User: How can a small protein grip a surface rich in aromatic and aliphatic side chains but dotted with charges? The target is a UBC core domain-containing protein from Caenorhabditis nigoni.

Target sequence: MFDADTSLAKFLNDVECATSIYAFEIVDEEQKELKMMLATGDTTPYAGAVYEVVFRFPESYPFGVPHATFGSPIWNTWVHPVNKQVHFDDSQTWNVVDSLAYVEGLIQKPDMDEFSTFFRVARFWAGVYGHR

Starting minibinder, 82 residues: MSKKERKKEELEFLKSMKELLKAVIDTMSLSRLDRFIDLLIEFVDEVEDEDYEDFEDDDDDFDFDELKELLEKLKEQIEKAR

Structure prediction before any mutation:
């Protein structure tokens, strides 16, 4: 049964559970807004960069698709290069942990060939826009 | 991901290219922009040359020549400014 108070309570409980796995900031409890800082290991094109990602979960949580937006441009298969929005598959549900895990995975294990021009563009962009 | 699916994703990136260039043109030095355009030209050539499963690909209406012309014009403008 959906109602706004039950949804928020579910979200906050899921956030509390996620703190044992991930480091993030609660930006706005009522808007279901979180902020995560991401860095990667040496084998990705993003090595040496730090990215800020802001998540906003839907009013109907745990139903619906979250929004996640990178704070700076990133060259990645699942992130729009201009509006910096992460693509979430709307055929599944997205709780807090699943959403954080997915976005972290986009930069920790990017879906690209290290010898491709796509990788070289990603590396170049990380050097331009990635925070240190 | 199949070759056709990968090319389809790559074409989506290329379709946003004009908007992308507008968004980044003031955020890079001329030398960085020059390097980015070189990389983009190489990327466009790679996408254009990729094999298809279907030789008559109906969803491949992308005008590579138009994009290459835009990128070459930008290269010329950067070279004149340097």
């Amino acid at each position: 049964m959906f109602d706004a108070d039950t949804s928020l309570a579910k979200f906050l409980n899921d956030v509390e559970c996620a703190t044992s796995i991930y480091a993030f900031e609660i930006v706005d409890e009522e808007q279901k807004e979180l902020k995560m800082m991401l860095a990667t290991g040496d084998t990705t094109p993003y090595a040496g960069a730090v990215y800020e990602v802001v998540f906003r979960f839907p009013e109907s949580y745990p139903f619906g698709v979250p929004h996640a937006t990178f704070g700076s441009p990133i060259w990645n298969t699942w992130v729009h290069p201009v509006n910096k929005q992460v693509h979430f598959d709307d055929s599944q549900t997205w709780n807090v942990v699943d959403s954080l895990a997915y976005v972290e995975g986009l930069i920790q294990k990017p879906d690209m060939d290290e010898f491709s021009t796509f990788f070289r563009v990603a590396r170049f962009w990380a050097g331009v826009y990635g925070h240190r | 991901m199949s070759k056709k699916e990968r090319k389809k994703e790559e074409l989506e990136f290329l379709k946003s290219m004009k908007e992308l260039l507008k968004a980044v043109i003031d955020t890079m030095s001329l030398s960085r922009l020059d390097r980015f355009i070189d990389l983009l030209i190489e990327f466009v050539d790679e996408v254009e040359d990729e094999d298809y499963e279907d030789f008559e690909d109906d969803d491949d209406d992308f005008d590579f020549d138009e994009l290459k012309e835009l990128l070459e014009k930008l290269k010329e403008q950067i070279e004149k400014a340097r």

Reply: It has to bury greasy surface without crowding it or stranding polar groups. The starting design uses two helices and their connecting loop to cover the target's loop residues Trp75, Pro81 and Val82 and its helical stretch from Thr117 to Tyr129. In this discussion, residues numbered 75 or higher are the target's, and lower ones are the binder's. All structures and binding effects are computed, not measured.

User: Binder Glu9, in the first helix, has no steady contact with the target. Is p.Glu9Met harmful or helpful to the complex?

Reply: Helpful, by a large predicted margin. Met9 lies against target Thr77 and Phe118, while Arg32 picks up Val128 and Leu39 picks up Val121. A flexible, nonpolar chain probably covers this patch better than a carboxylate can. This design becomes the current lead.

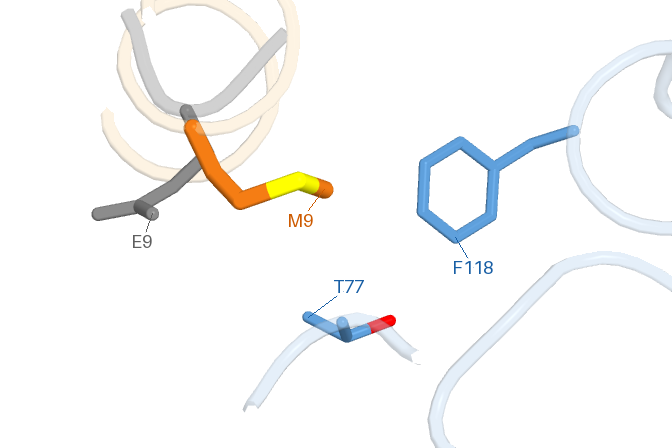
Close-up of p.Glu9Met with Thr77 and Phe118, showing the old side chain in gray, the new one in orange and target residues in blue. In every panel, a dashed line is a polar contact in that particular model; the text follows the consensus of the predictions, so the two can differ.

User: Leu40, in the second helix, only grazes Trp75. Does p.Leu40Asn increase binding, decrease it or leave it unchanged?

Reply: Predicted binding decreases sharply. Asn40 brushes Trp75 and Val121, so the contacts explain little. Leucine may support the binder's own core, where a polar amide would fit poorly.

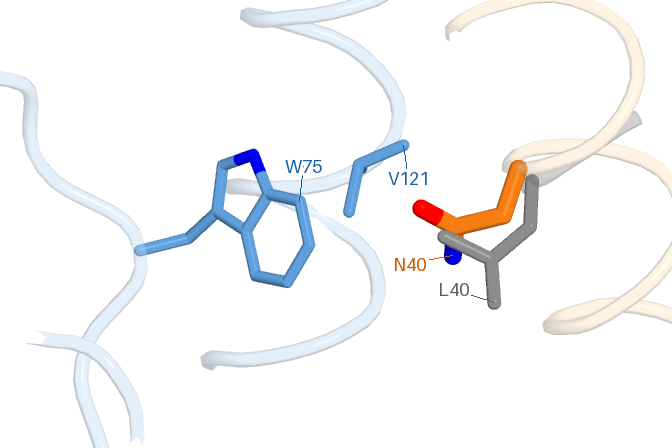
The p.Leu40Asn substitution beside target Trp75 and Val121.

User: Glu42 forms a salt bridge with target Arg120. Does p.Glu42Asp give better affinity than the current lead has?

Reply: No, poorer predicted affinity. Asp42 keeps the bridge, so the cause is unclear. Its shorter reach or aspartate's weaker preference for helices could contribute.

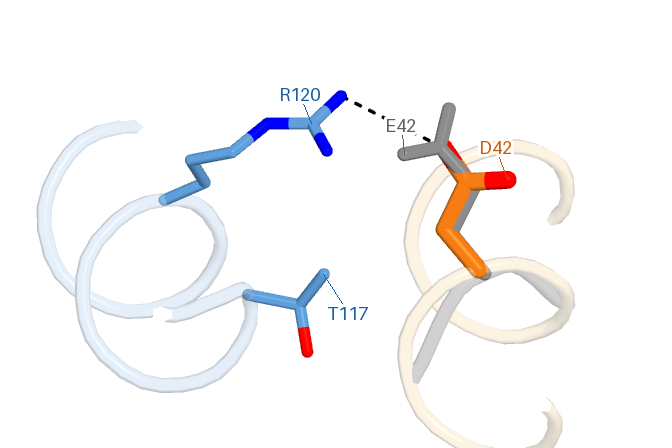
The p.Glu42Asp substitution with target Thr117 and Arg120.

User: Arg35 rests on Phe124, and Leu39 touches Arg120, Val121 and Phe124. Do p.Arg35Met and p.Leu39Trp together harm or help?

Reply: They are predicted to be very harmful, and no reliable bound arrangement emerges. Tryptophan may be too bulky to lie against the target helix, but the effects of the two substitutions cannot be separated.

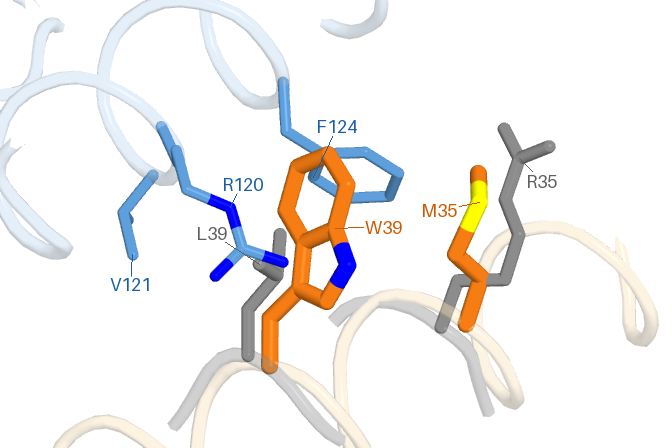
The p.Leu39Trp and p.Arg35Met substitutions with target Arg120, Val121 and Phe124.

User: Phe13, in the first helix, nestles against Trp75, Pro81 and Phe118. How would you classify the effect of p.Phe13Met on binding?

Reply: Greatly decreased, in the prediction. Met13 reaches the same residues, but contacts shift elsewhere, and Arg6 loses its salt bridge to target Asp111. A flat, rigid ring probably fills the space among these target rings better than a flexible chain does.

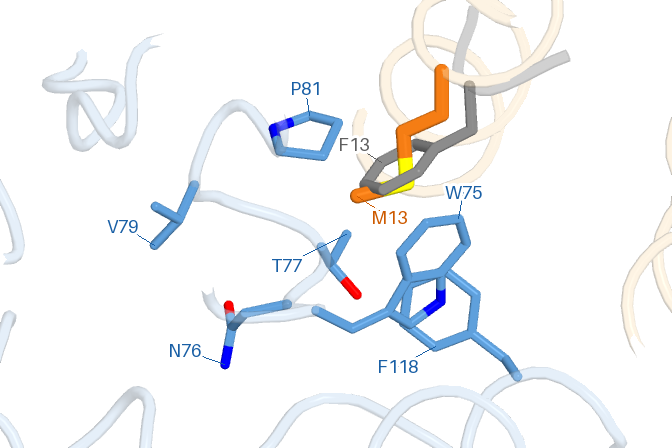
The p.Phe13Met substitution among target Trp75, Pro81, Phe118 and their neighbors.

User: Does replacing Glu42, the partner of Arg120, through p.Glu42Tyr improve affinity?

Reply: No, the expected affinity is far poorer. Tyr42 leans on Thr117, and the salt bridge is gone. Since aspartate keeps the bridge and costs less, a negative charge appears valuable here.

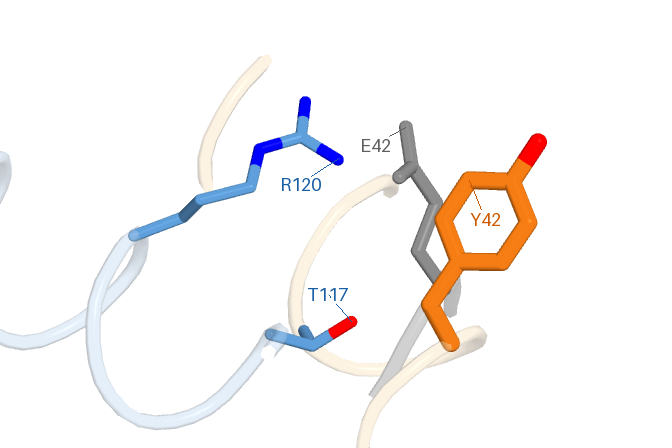
The p.Glu42Tyr substitution near target Thr117 and Arg120.

User: Thr27, in the connecting loop, both touches and hydrogen-bonds to Tyr129. Is p.Thr27Ile harmful or helpful?

Reply: Very harmful, as modelled, leaving the binder's placement uncertain. Isoleucine keeps threonine's branching but has no hydroxyl, so the likely cost is the hydrogen bond anchoring this end of the interface.

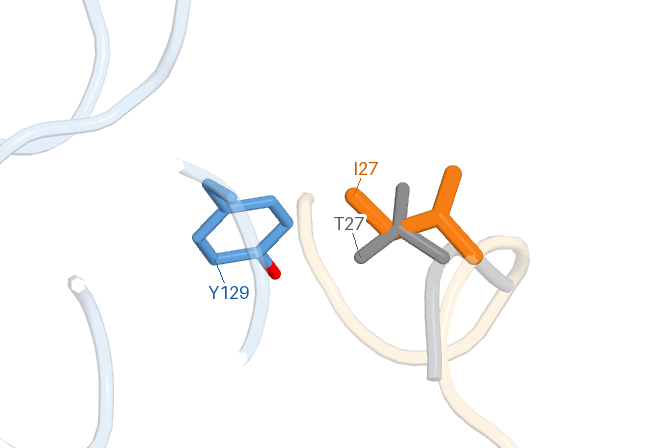
The p.Thr27Ile variant laid onto the earlier design's pose, beside target Tyr129.

User: Phe13 contacts Trp75, Pro81 and Phe118, while Ala23, further along the helix, just brushes Val82. With p.Phe13Leu and p.Ala23Ile, does binding rise, fall or hold?

Reply: It is predicted to fall. Ile23 makes fuller contact with Val82, but Leu13 retains only Trp75 and Pro81. Losing the ring's reach to Phe118 is a plausible cause, though neither substitution is isolated.

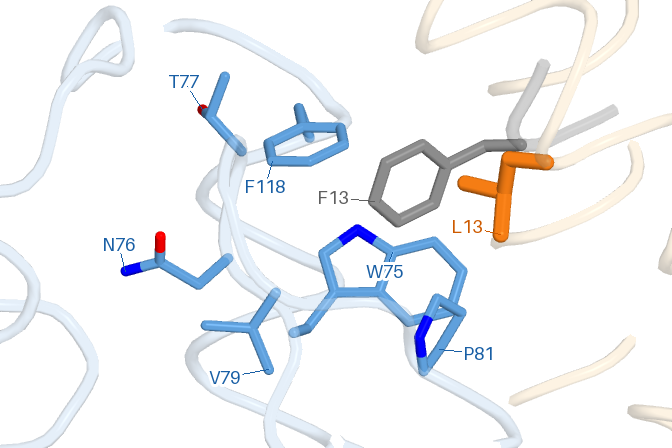
The p.Phe13Leu substitution with target Trp75, Pro81, Phe118 and nearby loop residues.

User: Leu39 sits against Arg120, Val121 and Phe124. Does p.Leu39Val on its own beat the current lead's affinity?

Reply: No, predicted affinity is much poorer, with no dependable docking. Valine is shorter and branches next to the backbone, so it probably leaves a gap and suits the helix less well. Being hydrophobic seems insufficient here.

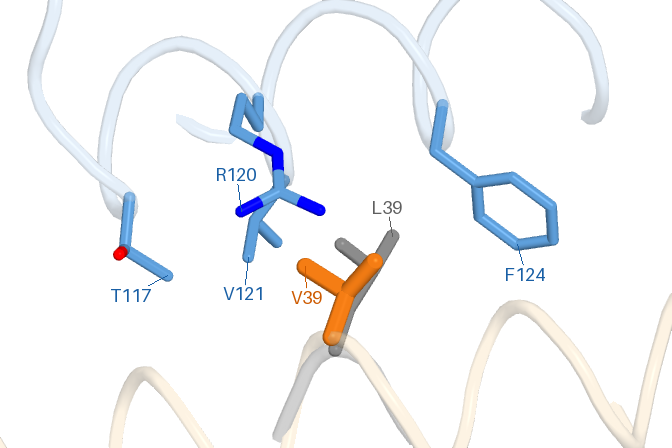
The p.Leu39Val substitution facing target Thr117, Arg120, Val121 and Phe124.

User: Glu19, in the first helix, touches Val82, and Arg32, in the second, touches Val128. Is p.Glu19Lys with p.Arg32Tyr harmful or helpful?

Reply: Strongly harmful, by prediction. Lys19 has no lasting target contact, and Tyr32 lies on Phe124. Ser16 gains a hydrogen bond to His80, but Leu20 loses Trp75 and Leu39 loses Val121. The binder seems to shift, and this design alone cannot show which substitution is responsible.

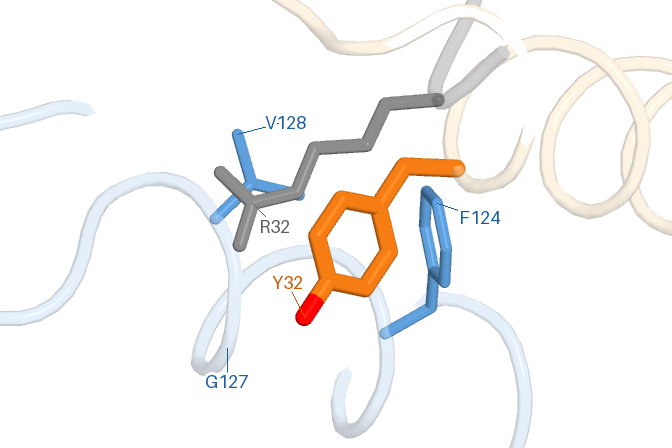
The p.Arg32Tyr substitution near target Phe124, Gly127 and Val128.

User: Phe43, in the second helix, meets Trp75, Thr117 and Phe118. Is binding increased, decreased or unchanged by p.Phe43Ile?

Reply: Computed binding is greatly decreased. Ile43 touches Thr117 and Val121 but neither aromatic residue, and Glu46 loses its hydrogen bond to the Thr117 backbone. The phenyl ring probably supplies the reach needed to span Trp75 and Phe118.

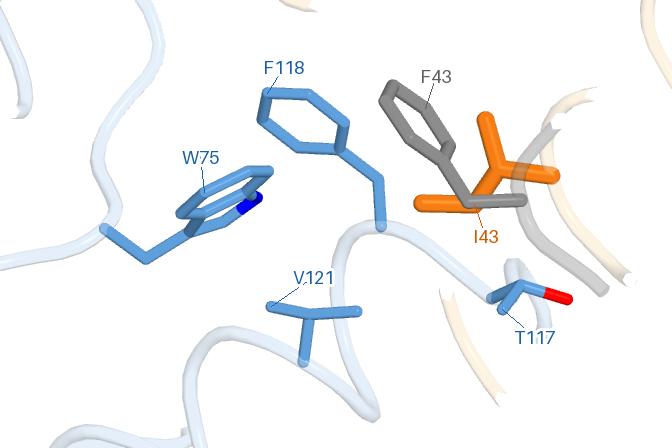
The p.Phe43Ile substitution with target Trp75, Thr117, Phe118 and Val121.

User: Arg32 lies against Val128. Does p.Arg32Trp give better affinity?

Reply: No, poorer affinity is predicted, even though Trp32 covers both Phe124 and Val128. The contacts do not account for the loss; the large indole may fit awkwardly.

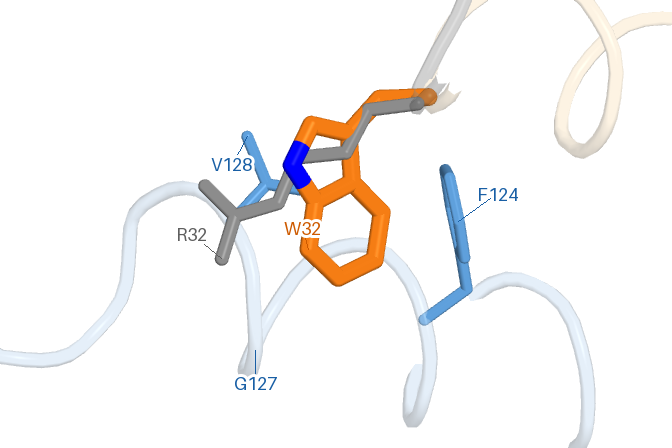
The p.Arg32Trp substitution beside target Phe124, Gly127 and Val128.

User: Arg6, in the first helix, forms a salt bridge with Asp111 and a hydrogen bond to its backbone. Leu39 contacts Arg120, Val121 and Phe124. Do p.Arg6Leu and p.Leu39Tyr harm or help?

Reply: The predicted harm is large, and no convincing complex forms. Leucine cannot make arginine's polar bonds, and tyrosine may crowd the target helix. Either could be responsible, although every replacement of Leu39 so far accompanies a loss of reliable docking.

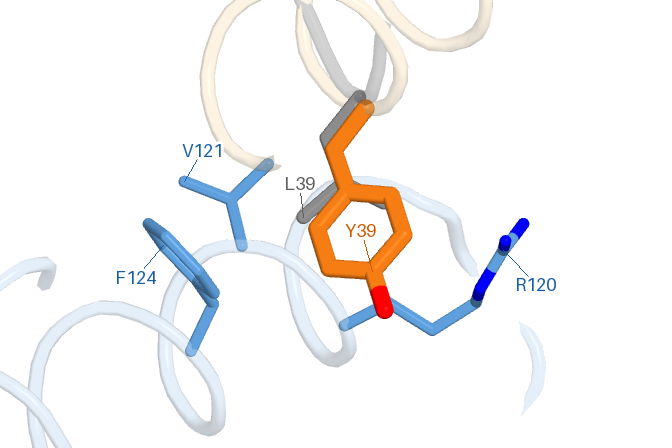
The p.Leu39Tyr variant laid onto the earlier design's pose, with target Arg120, Val121 and Phe124.

User: Returning to Arg32 and its contact with Val128, how does p.Arg32Tyr alone affect binding?

Reply: Predicted binding is essentially unchanged, so the current lead stays. Tyr32 touches Phe124 and Val128, as tryptophan does, and again the added contact brings no gain. This suggests that the earlier paired loss comes from p.Glu19Lys, alone or through the combination.

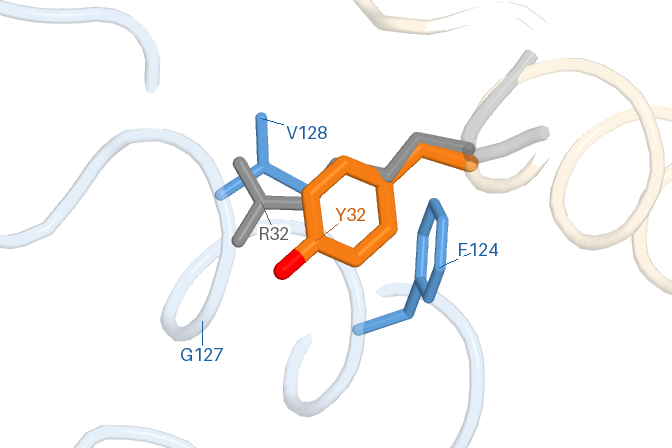
The p.Arg32Tyr substitution alone, with target Phe124, Gly127 and Val128.

User: Leu20, in the first helix, touches Trp75, Pro81, Val82 and Trp125, and Glu42 pairs with Arg120. Do p.Leu20Ile and p.Glu42Asp together improve affinity?

Reply: Yes, predicted affinity is better. Ile20 keeps Trp75, Pro81 and Trp125 while giving up Val82, and Asp42 preserves the salt bridge. Because p.Glu42Asp alone is unfavorable, isoleucine probably drives the gain, perhaps through a snugger shape, though it is not tested alone. Both substitutions join Met9 in the current lead.

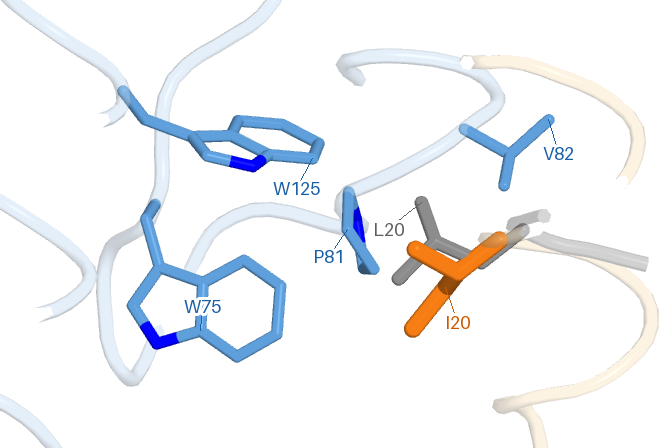
The p.Leu20Ile substitution among target Trp75, Pro81, Val82 and Trp125.

User: Met1, at the binder's N-terminus, touches Thr77, Trp78 and Asp111. Is p.Met1Tyr harmful or helpful?

Reply: Harmful, according to the prediction. Tyr1 keeps Trp78 and gains contact and a hydrogen bond with target Tyr102, but leaves Thr77 and Asp111. Further away, Ile20 loses Trp125, suggesting that accommodating this ring disturbs packing elsewhere.

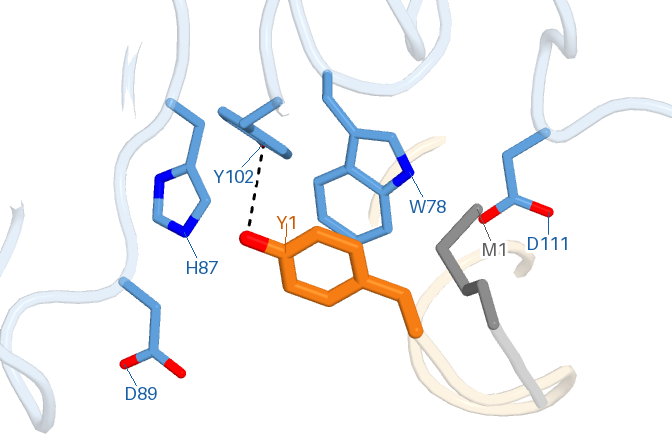
The p.Met1Tyr substitution near target Trp78, Tyr102 and Asp111, with the old binder laid onto the new pose.

User: Taking the same Met1, against Thr77, Trp78 and Asp111, does p.Met1His increase or decrease binding, or neither?

Reply: Neither; predicted binding is about the same, and methionine stays. His1 also touches Trp78 and hydrogen-bonds to Tyr102, but Ile20 keeps Trp125. The smaller ring may be easier to accommodate, with its new bond merely offsetting the contacts it gives up.

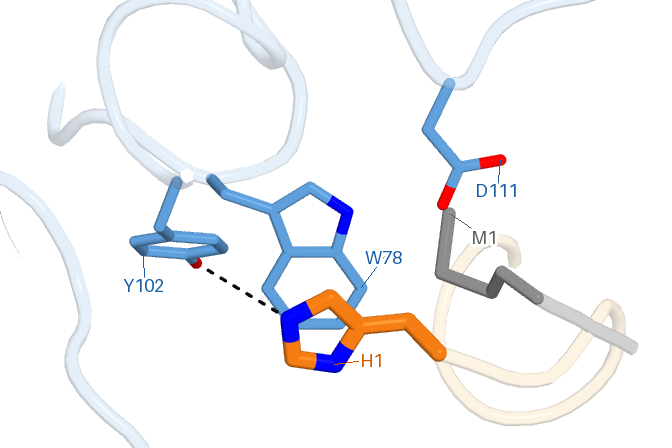
The p.Met1His substitution with target Trp78, Tyr102 and Asp111, with the old binder laid onto the new pose.

User: Phe13 still contacts Trp75, Pro81 and Phe118. With Ile20 and Asp42 in place, does p.Phe13Met give better affinity than the current lead has?

Reply: No, predicted affinity is poorer. Met13 again keeps all three partners, so the difference presumably lies in how well it fits them. Phenylalanine is preferred in both backgrounds.

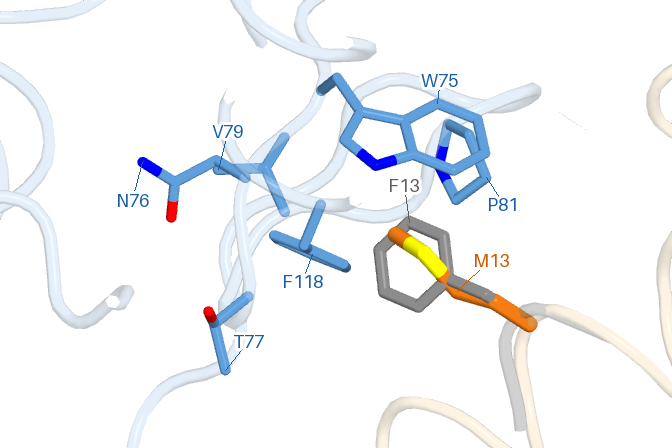
The p.Phe13Met substitution in the Ile20 and Asp42 background, with target Trp75, Pro81, Phe118 and adjacent residues.

User: Which design is best overall, and what does this target want from a binder?

Reply: The best carries p.Glu9Met, p.Leu20Ile and p.Glu42Asp. It is predicted to bind far better than the starting design, with a confidently modelled interface.

Final sequence: MSKKERKKMELEFLKSMKEILKAVIDTMSLSRLDRFIDLLIDFVDEVEDEDYEDFEDDDDDFDFDELKELLEKLKEQIEKAR

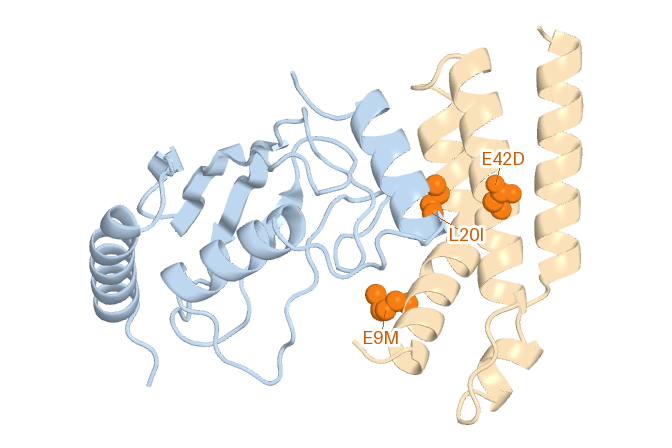
The whole final complex, with the target in pale blue, the binder in pale orange and side chains that differ from the start as orange spheres.

The predictions favor a closely fitted hydrophobic center. That means phenylalanines at binder positions 13 and 43 against target Trp75 and Phe118, methionine at 9 beside Thr77, and leucine at 39 against Arg120, Val121 and Phe124. Isoleucine at 20, facing Trp75, Pro81 and Trp125, is favored at least alongside Asp42. Leu40 is worth keeping despite its slight contact. Met28 and Phe36 also cover the target helix, but remain untested.

Around that center, the predictions favor polar anchors: threonine at 27 for Tyr129 and an acid at 42 for Arg120, with glutamate ahead in the only direct comparison. Keeping Arg6 and Glu19 is prudent, though that evidence comes from paired substitutions.

They disfavor replacing the central phenylalanines with nonaromatic chains, resizing Leu39, making position 40 polar or removing the anchors. Positions 1 and 32 tolerate histidine and tyrosine respectively, but larger rings there lower predicted binding even while reaching new target residues.